Scientist: The target is the bacterial transcriptional repressor NrdR: MQCPMCHQKTSRVIDSRPSDEGRAIRRRRECENCQFRFTTFERVELTPLLVVKNDGTREAFNRDKIMAGLIRAAEKRPIKSEALNKIVDRIENGIRTSGDMEVPSKKIGELVMSELSHLDDVAYIRFASVYRQFKDVSGFMTTLEEMMNKED

The starting binder is: GGEEIKQAVLEKMRSSPGVSPEIIAKLDKLLDRYVGKDDDLLRTVLEILNSDFEELRNRDDEDYFQ

This is the structural model for those sequences.
Amino acid sequence: MQCPMCHQKTSRVIDSRPSDEGRAIRRRRECENCQFRFTTFERVELTPLLVVKNDGTREAFNRDKIMAGLIRAAEKRPIKSEALNKIVDRIENGIRTSGDMEVPSKKIGELVMSELSHLDDVAYIRFASVYRQFKDVSGFMTTLEEMMNKED
Amino acid sequence: GGEEIKQAVLEKMRSSPGVSPEIIAKLDKLLDRYVGKDDDLLRTVLEILNSDFEELRNRDDEDYFQ
């Protein structure tokens, strides 16, 4: 690690502690050449991930948007927030391990539908009513039939 | 109760454009499976049918499914 003062690569770690809720390691360093003390942070570097929206624009992947949608779908349902967090983790991990740097927003919706289909029927149908953008009641009928046949 | 909610769903469907008597009969049979078992599902179906599908379709997906 190059010293910010003298630019020599001669430093020692005095202290290391978790920081940022465990997402980083904070290290206190001392330059062995000029004794200047400085702090460094070590973090996991994630590959950038973009969401391609329906209008073709791109935005950075934001797991909090998925979580907000799940919370709305699960309103007044007996579903623990832990279960919703696990759904978001599986979706994000699945997308990131695919190796693609971009994901369509439609794909995210499909993954949410798949997860909700195993979690709660009310949350599933609430999400489907928004995500599938039904043009008329016949599309909604198809969704109801799929849900009911899955349980039988 | 659940039967009243089911009848409200069916009446809403009858008033909807493009809904045939065959679709109504199929829906009647499907909803019978939930009467007395999951009235929250029946209420949710009715709420969705009473909503504005055009408003739902026009939502920006900034939150991925608003």

Every structure and binding effect we discuss is computed rather than measured.

True or false: Ile48Gln would cost the binder some of its binding.

Colleague: True, the predicted loss is large. Binder Ile48, in helix 3, rests against target Ile125, Ser129 and Phe140. With glutamine, the binder cannot be placed reliably, probably because a polar amide suits this mostly greasy patch poorly. The start remains the running best.

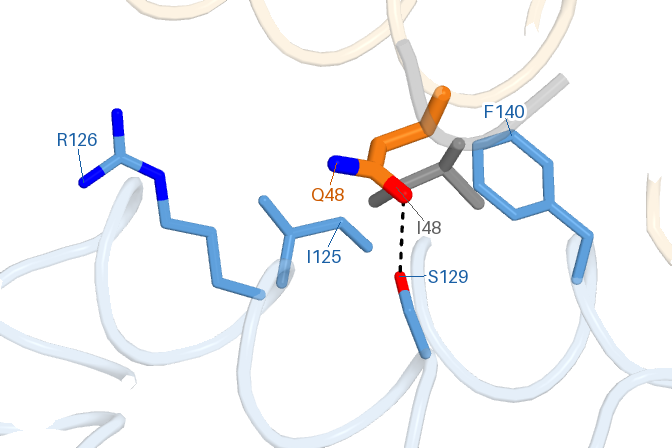
Ile48Gln beside target Ile125, Arg126, Ser129 and Phe140, with the old side chain gray, the new one orange and target residues blue. Each close-up shows one of several predicted models, with close polar atoms joined by dashes; the text counts only contacts that most of the models share.

Scientist: Leu41Phe: keep or toss, binding-wise?

Colleague: Keep; predicted binding improves greatly. This helix 3 leucine meets target Asp121, Val122 and Met147. Phenylalanine retains them and reaches Ile125, so the ring seems to fill the site better. Binder Tyr34 also gains a hydrogen bond to target Asp121. This variant becomes the running best.

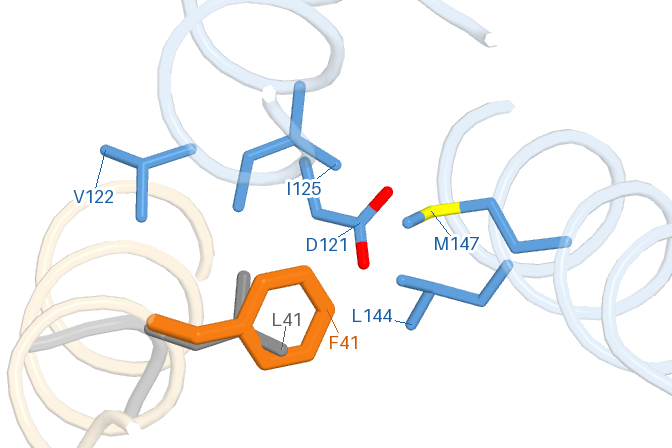
Leu41Phe with target Asp121, Val122, Ile125, Leu144 and Met147.

Scientist: If the Leu27Val variant were made, would it lose grip on the target?

Colleague: No, its modelled grip stays about the same. This helix 2 position trades target Met141 for Leu144, one hydrophobic partner for another. The running best keeps leucine.

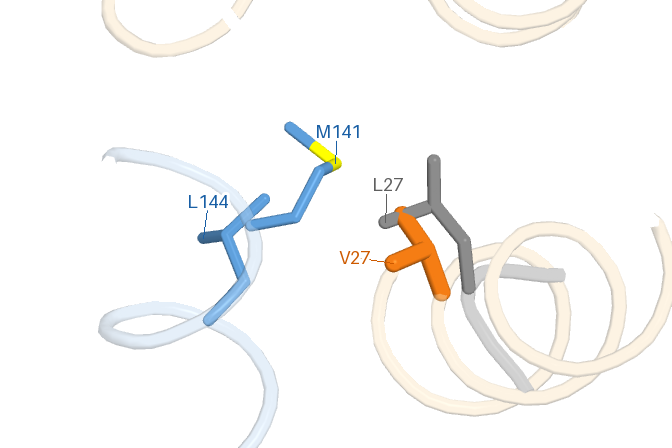
Leu27Val with target Met141 and Leu144.

Scientist: True or false: Leu27Met with Phe41Val would boost affinity.

Colleague: False; predicted affinity goes down. Methionine keeps target Met141 and adds Leu144 and Glu145, but valine holds only Val122 of the ring's target partners. Lost bulk is a plausible cause, though this variant cannot separate the mutations. Neither is kept.

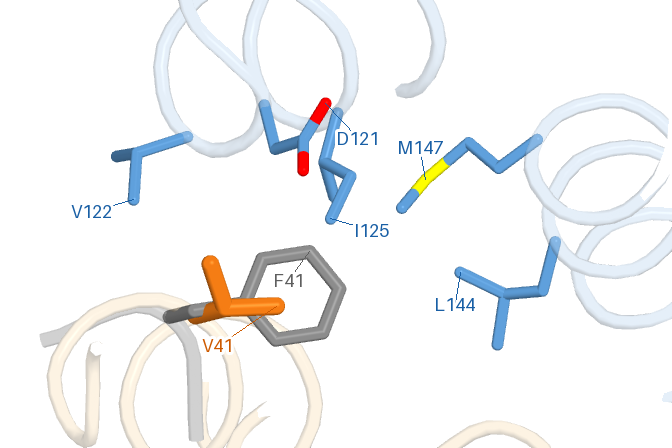
Phe41Val with target Asp121, Val122, Ile125, Leu144 and Met147.

Scientist: Is this binder improved by Phe53Asp?

Colleague: It appears not; computed binding worsens. From helix 4, the ring lies against target Phe134, Asp136, Val137 and Phe140, whereas aspartate finds no lasting partner. A short, charged side chain presumably cannot cover that largely hydrophobic surface, so phenylalanine stays.

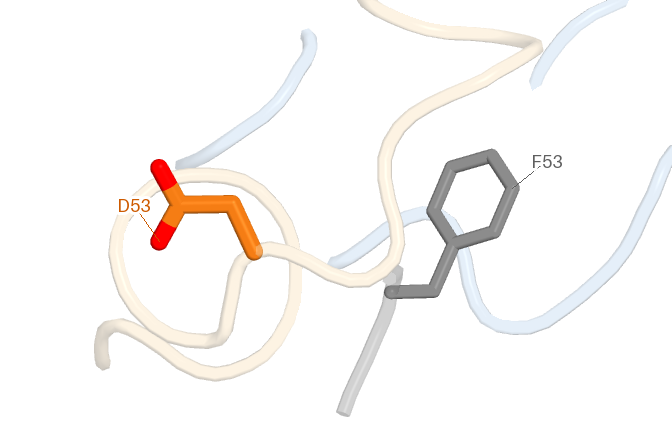
Phe53Asp, with the old binder laid onto the new pose.

Scientist: Does Asp38Trp with Leu49Ile do anything to binding at all?

Colleague: Yes, it is predicted to weaken it greatly, leaving no trustworthy bound arrangement. Binder Asp38, in a loop, forms a salt bridge with target Arg77, though it also sits near the target's negative Asp120. Binder Leu49, in helix 3, touches target Val137 and Phe140. The lost charge, the added bulk or isoleucine's different branching could each be responsible. Both mutations are dropped.

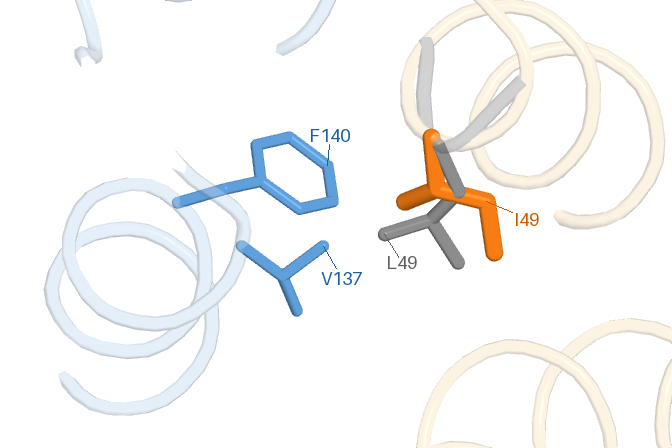
Leu49Ile with target Val137 and Phe140.

Scientist: True or false: Ile23Ser would cost some binding.

Colleague: False; predicted binding is retained. Either side chain touches target Met141 from helix 2, suggesting that hydrophobic bulk is dispensable here. The running best is unchanged.

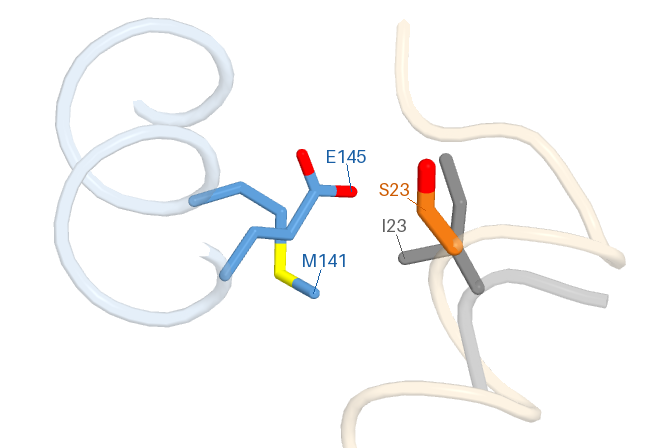
Ile23Ser with target Met141 and Glu145.

Scientist: Leu30Trp with Tyr34Asn: keep or toss?

Colleague: Toss; modelled binding worsens. Both sit in helix 2. Tryptophan keeps target Leu144 and Met148, adds Met147 and hydrogen-bonds to Glu151. Asparagine, however, loses the tyrosine's packing and hydrogen bond with target Asp121. It may simply be too short, but neither mutation is examined alone.

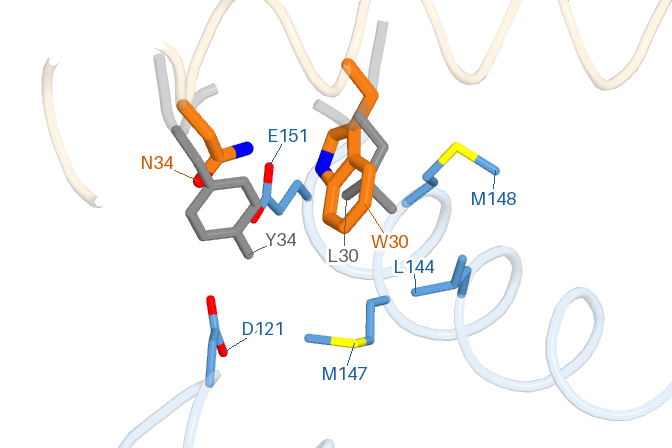
Leu30Trp and Tyr34Asn with target Asp121, Leu144, Met147, Met148 and Glu151.

Scientist: Would the Glu62Ala variant lose grip?

Colleague: No, its grip is expected to tighten. This loop position gives up a backbone hydrogen bond to target Lys65, and alanine only grazes target Val130, which hardly explains the gain. The loop may settle more favorably, since binder Arg59 now meets target Arg72, binder Asp61 forms a salt bridge with that same residue, and binder Asp63 touches target Lys53. This becomes the running best.

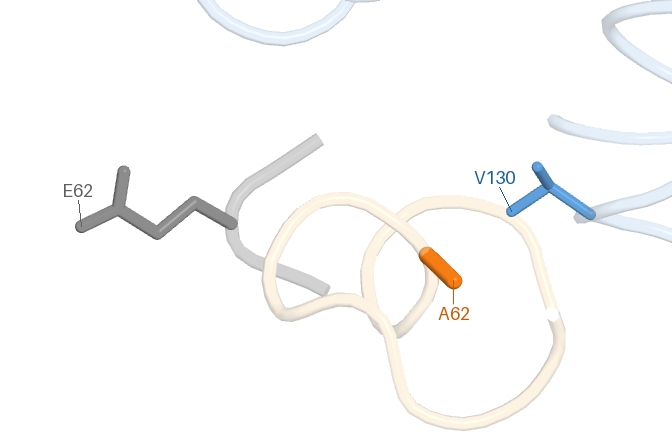
Glu62Ala near target Val130, with the old binder laid onto the new pose.

Scientist: True or false: Lys26Trp with Phe65Arg would raise affinity.

Colleague: False; computed affinity falls. In helix 2, tryptophan extends the lysine's contact with target Met148 to Met141, Leu144 and Glu145. In the binder's tail, Phe65 nestles among target Ile66, Gly69, Ile108, Gly109, Val112, Phe127 and Tyr131. Arginine keeps only Tyr131 and hydrogen-bonds to the backbone of target Val130. Vacating that hydrophobic pocket may outweigh the additions, though the two effects are entangled. Neither mutation carries forward.

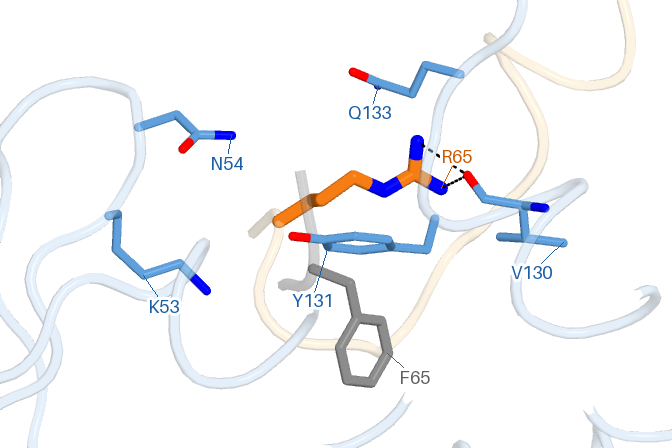
Phe65Arg with target Lys53, Asn54, Val130, Tyr131 and Gln133.

Scientist: Is the binder improved by Phe41Val alone?

Colleague: It appears not; predicted binding worsens. Valine merely brushes target Asp121, Val122, Ile125 and Met147, where phenylalanine sits snugly. With leucine also trailing the ring, this site seems to reward bulk. Phenylalanine stays.

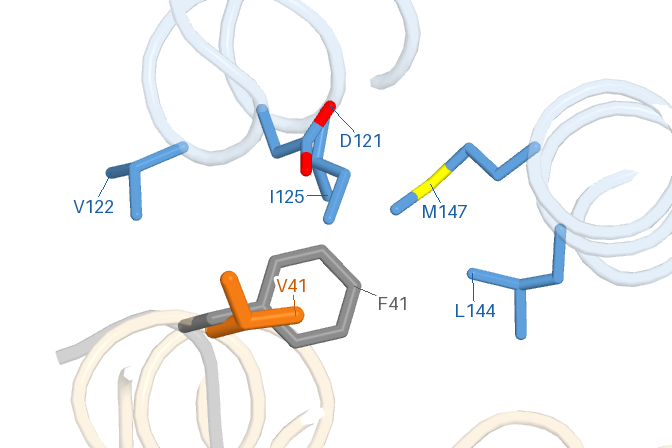
Phe41Val with target Asp121, Val122, Ile125, Leu144 and Met147.

Scientist: Does Leu27Val do anything now that the binder carries Ala62?

Colleague: Not really, it's predicted to be neutral. Contact shifts from target Met141 and Met148 to Leu144, apparently another even exchange. The running best stands.

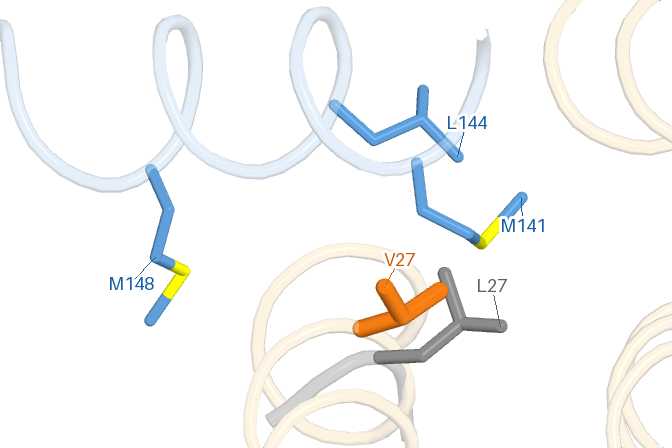
Leu27Val with target Met141, Leu144 and Met148.

Scientist: True or false: Ile23Ser and Leu27Val together would cost binding.

Colleague: False; the variant gains predicted binding. Serine leaves target Met141 and hydrogen-bonds to Glu145, while valine touches target Met141 and Leu144 in place of Met141 and Met148. Binder Ser16 and Val19 also come to rest on target Val137. Each mutation is neutral alone, so the smaller side chains may jointly let this region reseat, although serine's solo result comes from a binder without Ala62. Both join the running best.

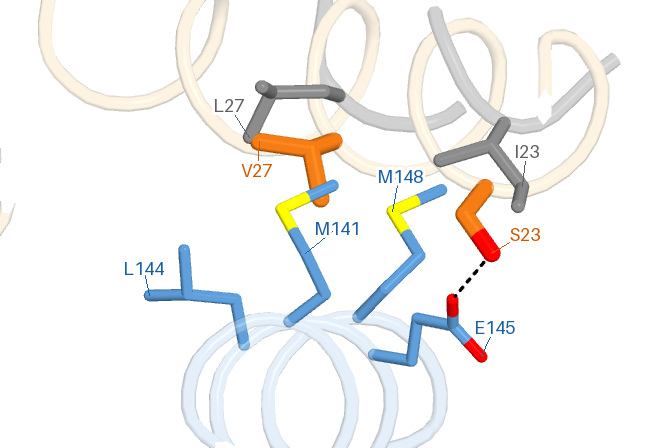
Ile23Ser and Leu27Val with target Met141, Leu144, Glu145 and Met148.

Scientist: Leu56Trp: keep or toss?

Colleague: Toss; computed binding worsens. This helix 4 leucine only skims target Ser129 and Val130. Tryptophan presses on both and hydrogen-bonds to Ser129, but binder Arg59 loses target Val130, and binder Gln66 loses its backbone hydrogen bond to target Asn54. The large ring may disturb the tail.

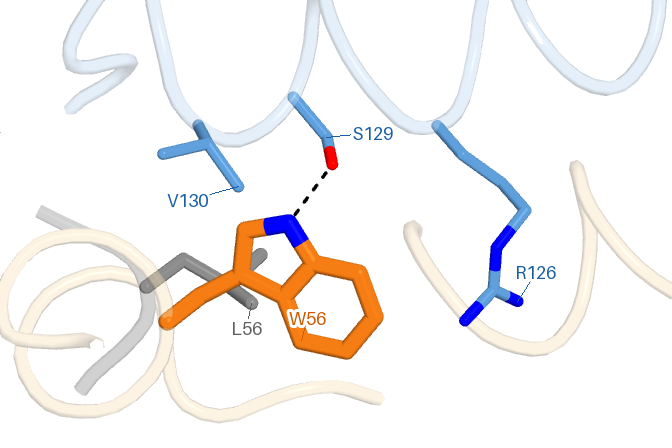
Leu56Trp with target Arg126, Ser129 and Val130.

Scientist: If the Ile24Val variant were made, would its grip loosen?

Colleague: No, the predicted grip is about the same. Both side chains scarcely reach target Met141 from helix 2, so one carbon fewer probably matters little. Isoleucine stays.

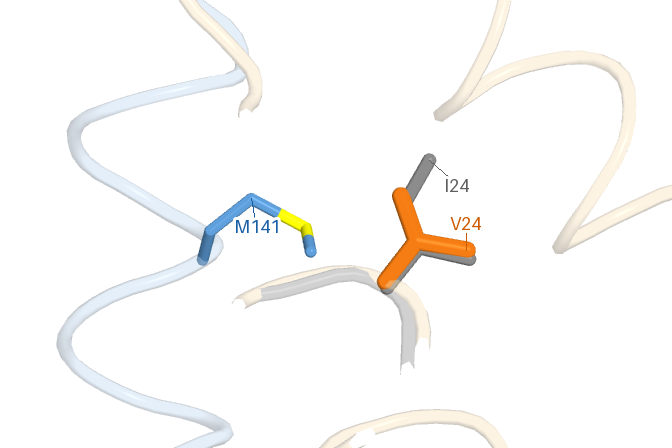
Ile24Val with target Met141.

Scientist: True or false: Arg57Asn would boost affinity.

Colleague: False; modelled affinity stays about level. From helix 4, either residue touches target Gln133 and hydrogen-bonds to the backbone of target Phe134, so the positive charge seems unnecessary. The running best keeps arginine.

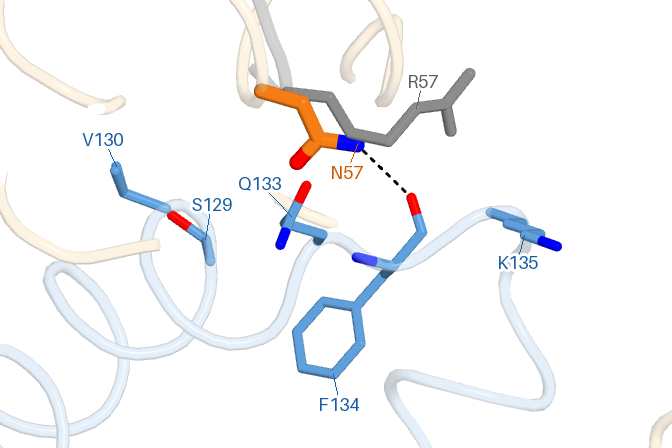
Arg57Asn with target Ser129, Val130, Gln133, Phe134 and Lys135.

Scientist: Which design is best overall?

Colleague: The one carrying Ile23Ser, Leu27Val, Leu41Phe and Glu62Ala. It is predicted to bind far better than the start, and its interface is modelled with confidence.

Its sequence is: GGEEIKQAVLEKMRSSPGVSPESIAKVDKLLDRYVGKDDDFLRTVLEILNSDFEELRNRDDADYFQ

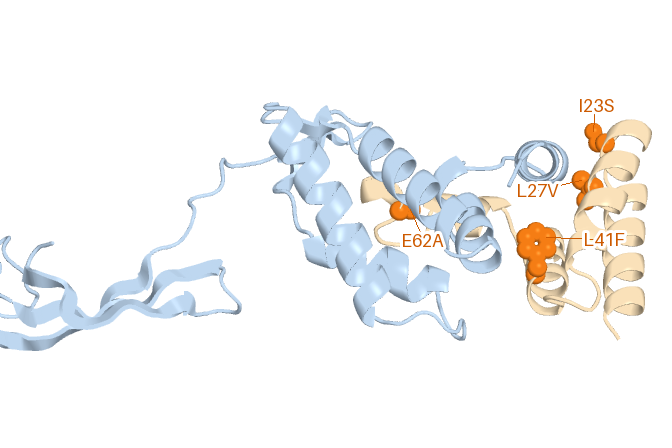
The final complex, with the target pale blue, the binder pale orange and side chains that differ from the start as orange spheres.

Scientist: So what does this target want from a binder?

Colleague: The predictions favor a well-filled hydrophobic interface. The clearest cases are binder Phe41 against target Val122, Ile125 and Met147; binder Ile48 against target Ile125 and Phe140; and binder Phe53 against target Phe134 and Val137. Avoid shrinking the first or putting polar side chains at the other two.

With less certainty, because the mutations come paired, they favor keeping binder Phe65 in its greasy pocket, binder Leu49 on target Val137 and Phe140, binder Tyr34 bonded to target Asp121, and binder Asp38 opposite target Arg77.

Elsewhere, the predictions favor smaller side chains: alanine at binder position 62, and serine at 23 together with valine at 27. Binder position 24 tolerates valine, and 57 accepts asparagine as its hydrogen-bond donor. Avoid adding bulk merely to gain contacts, since tryptophan at binder position 56 touches the target more closely yet lowers predicted binding.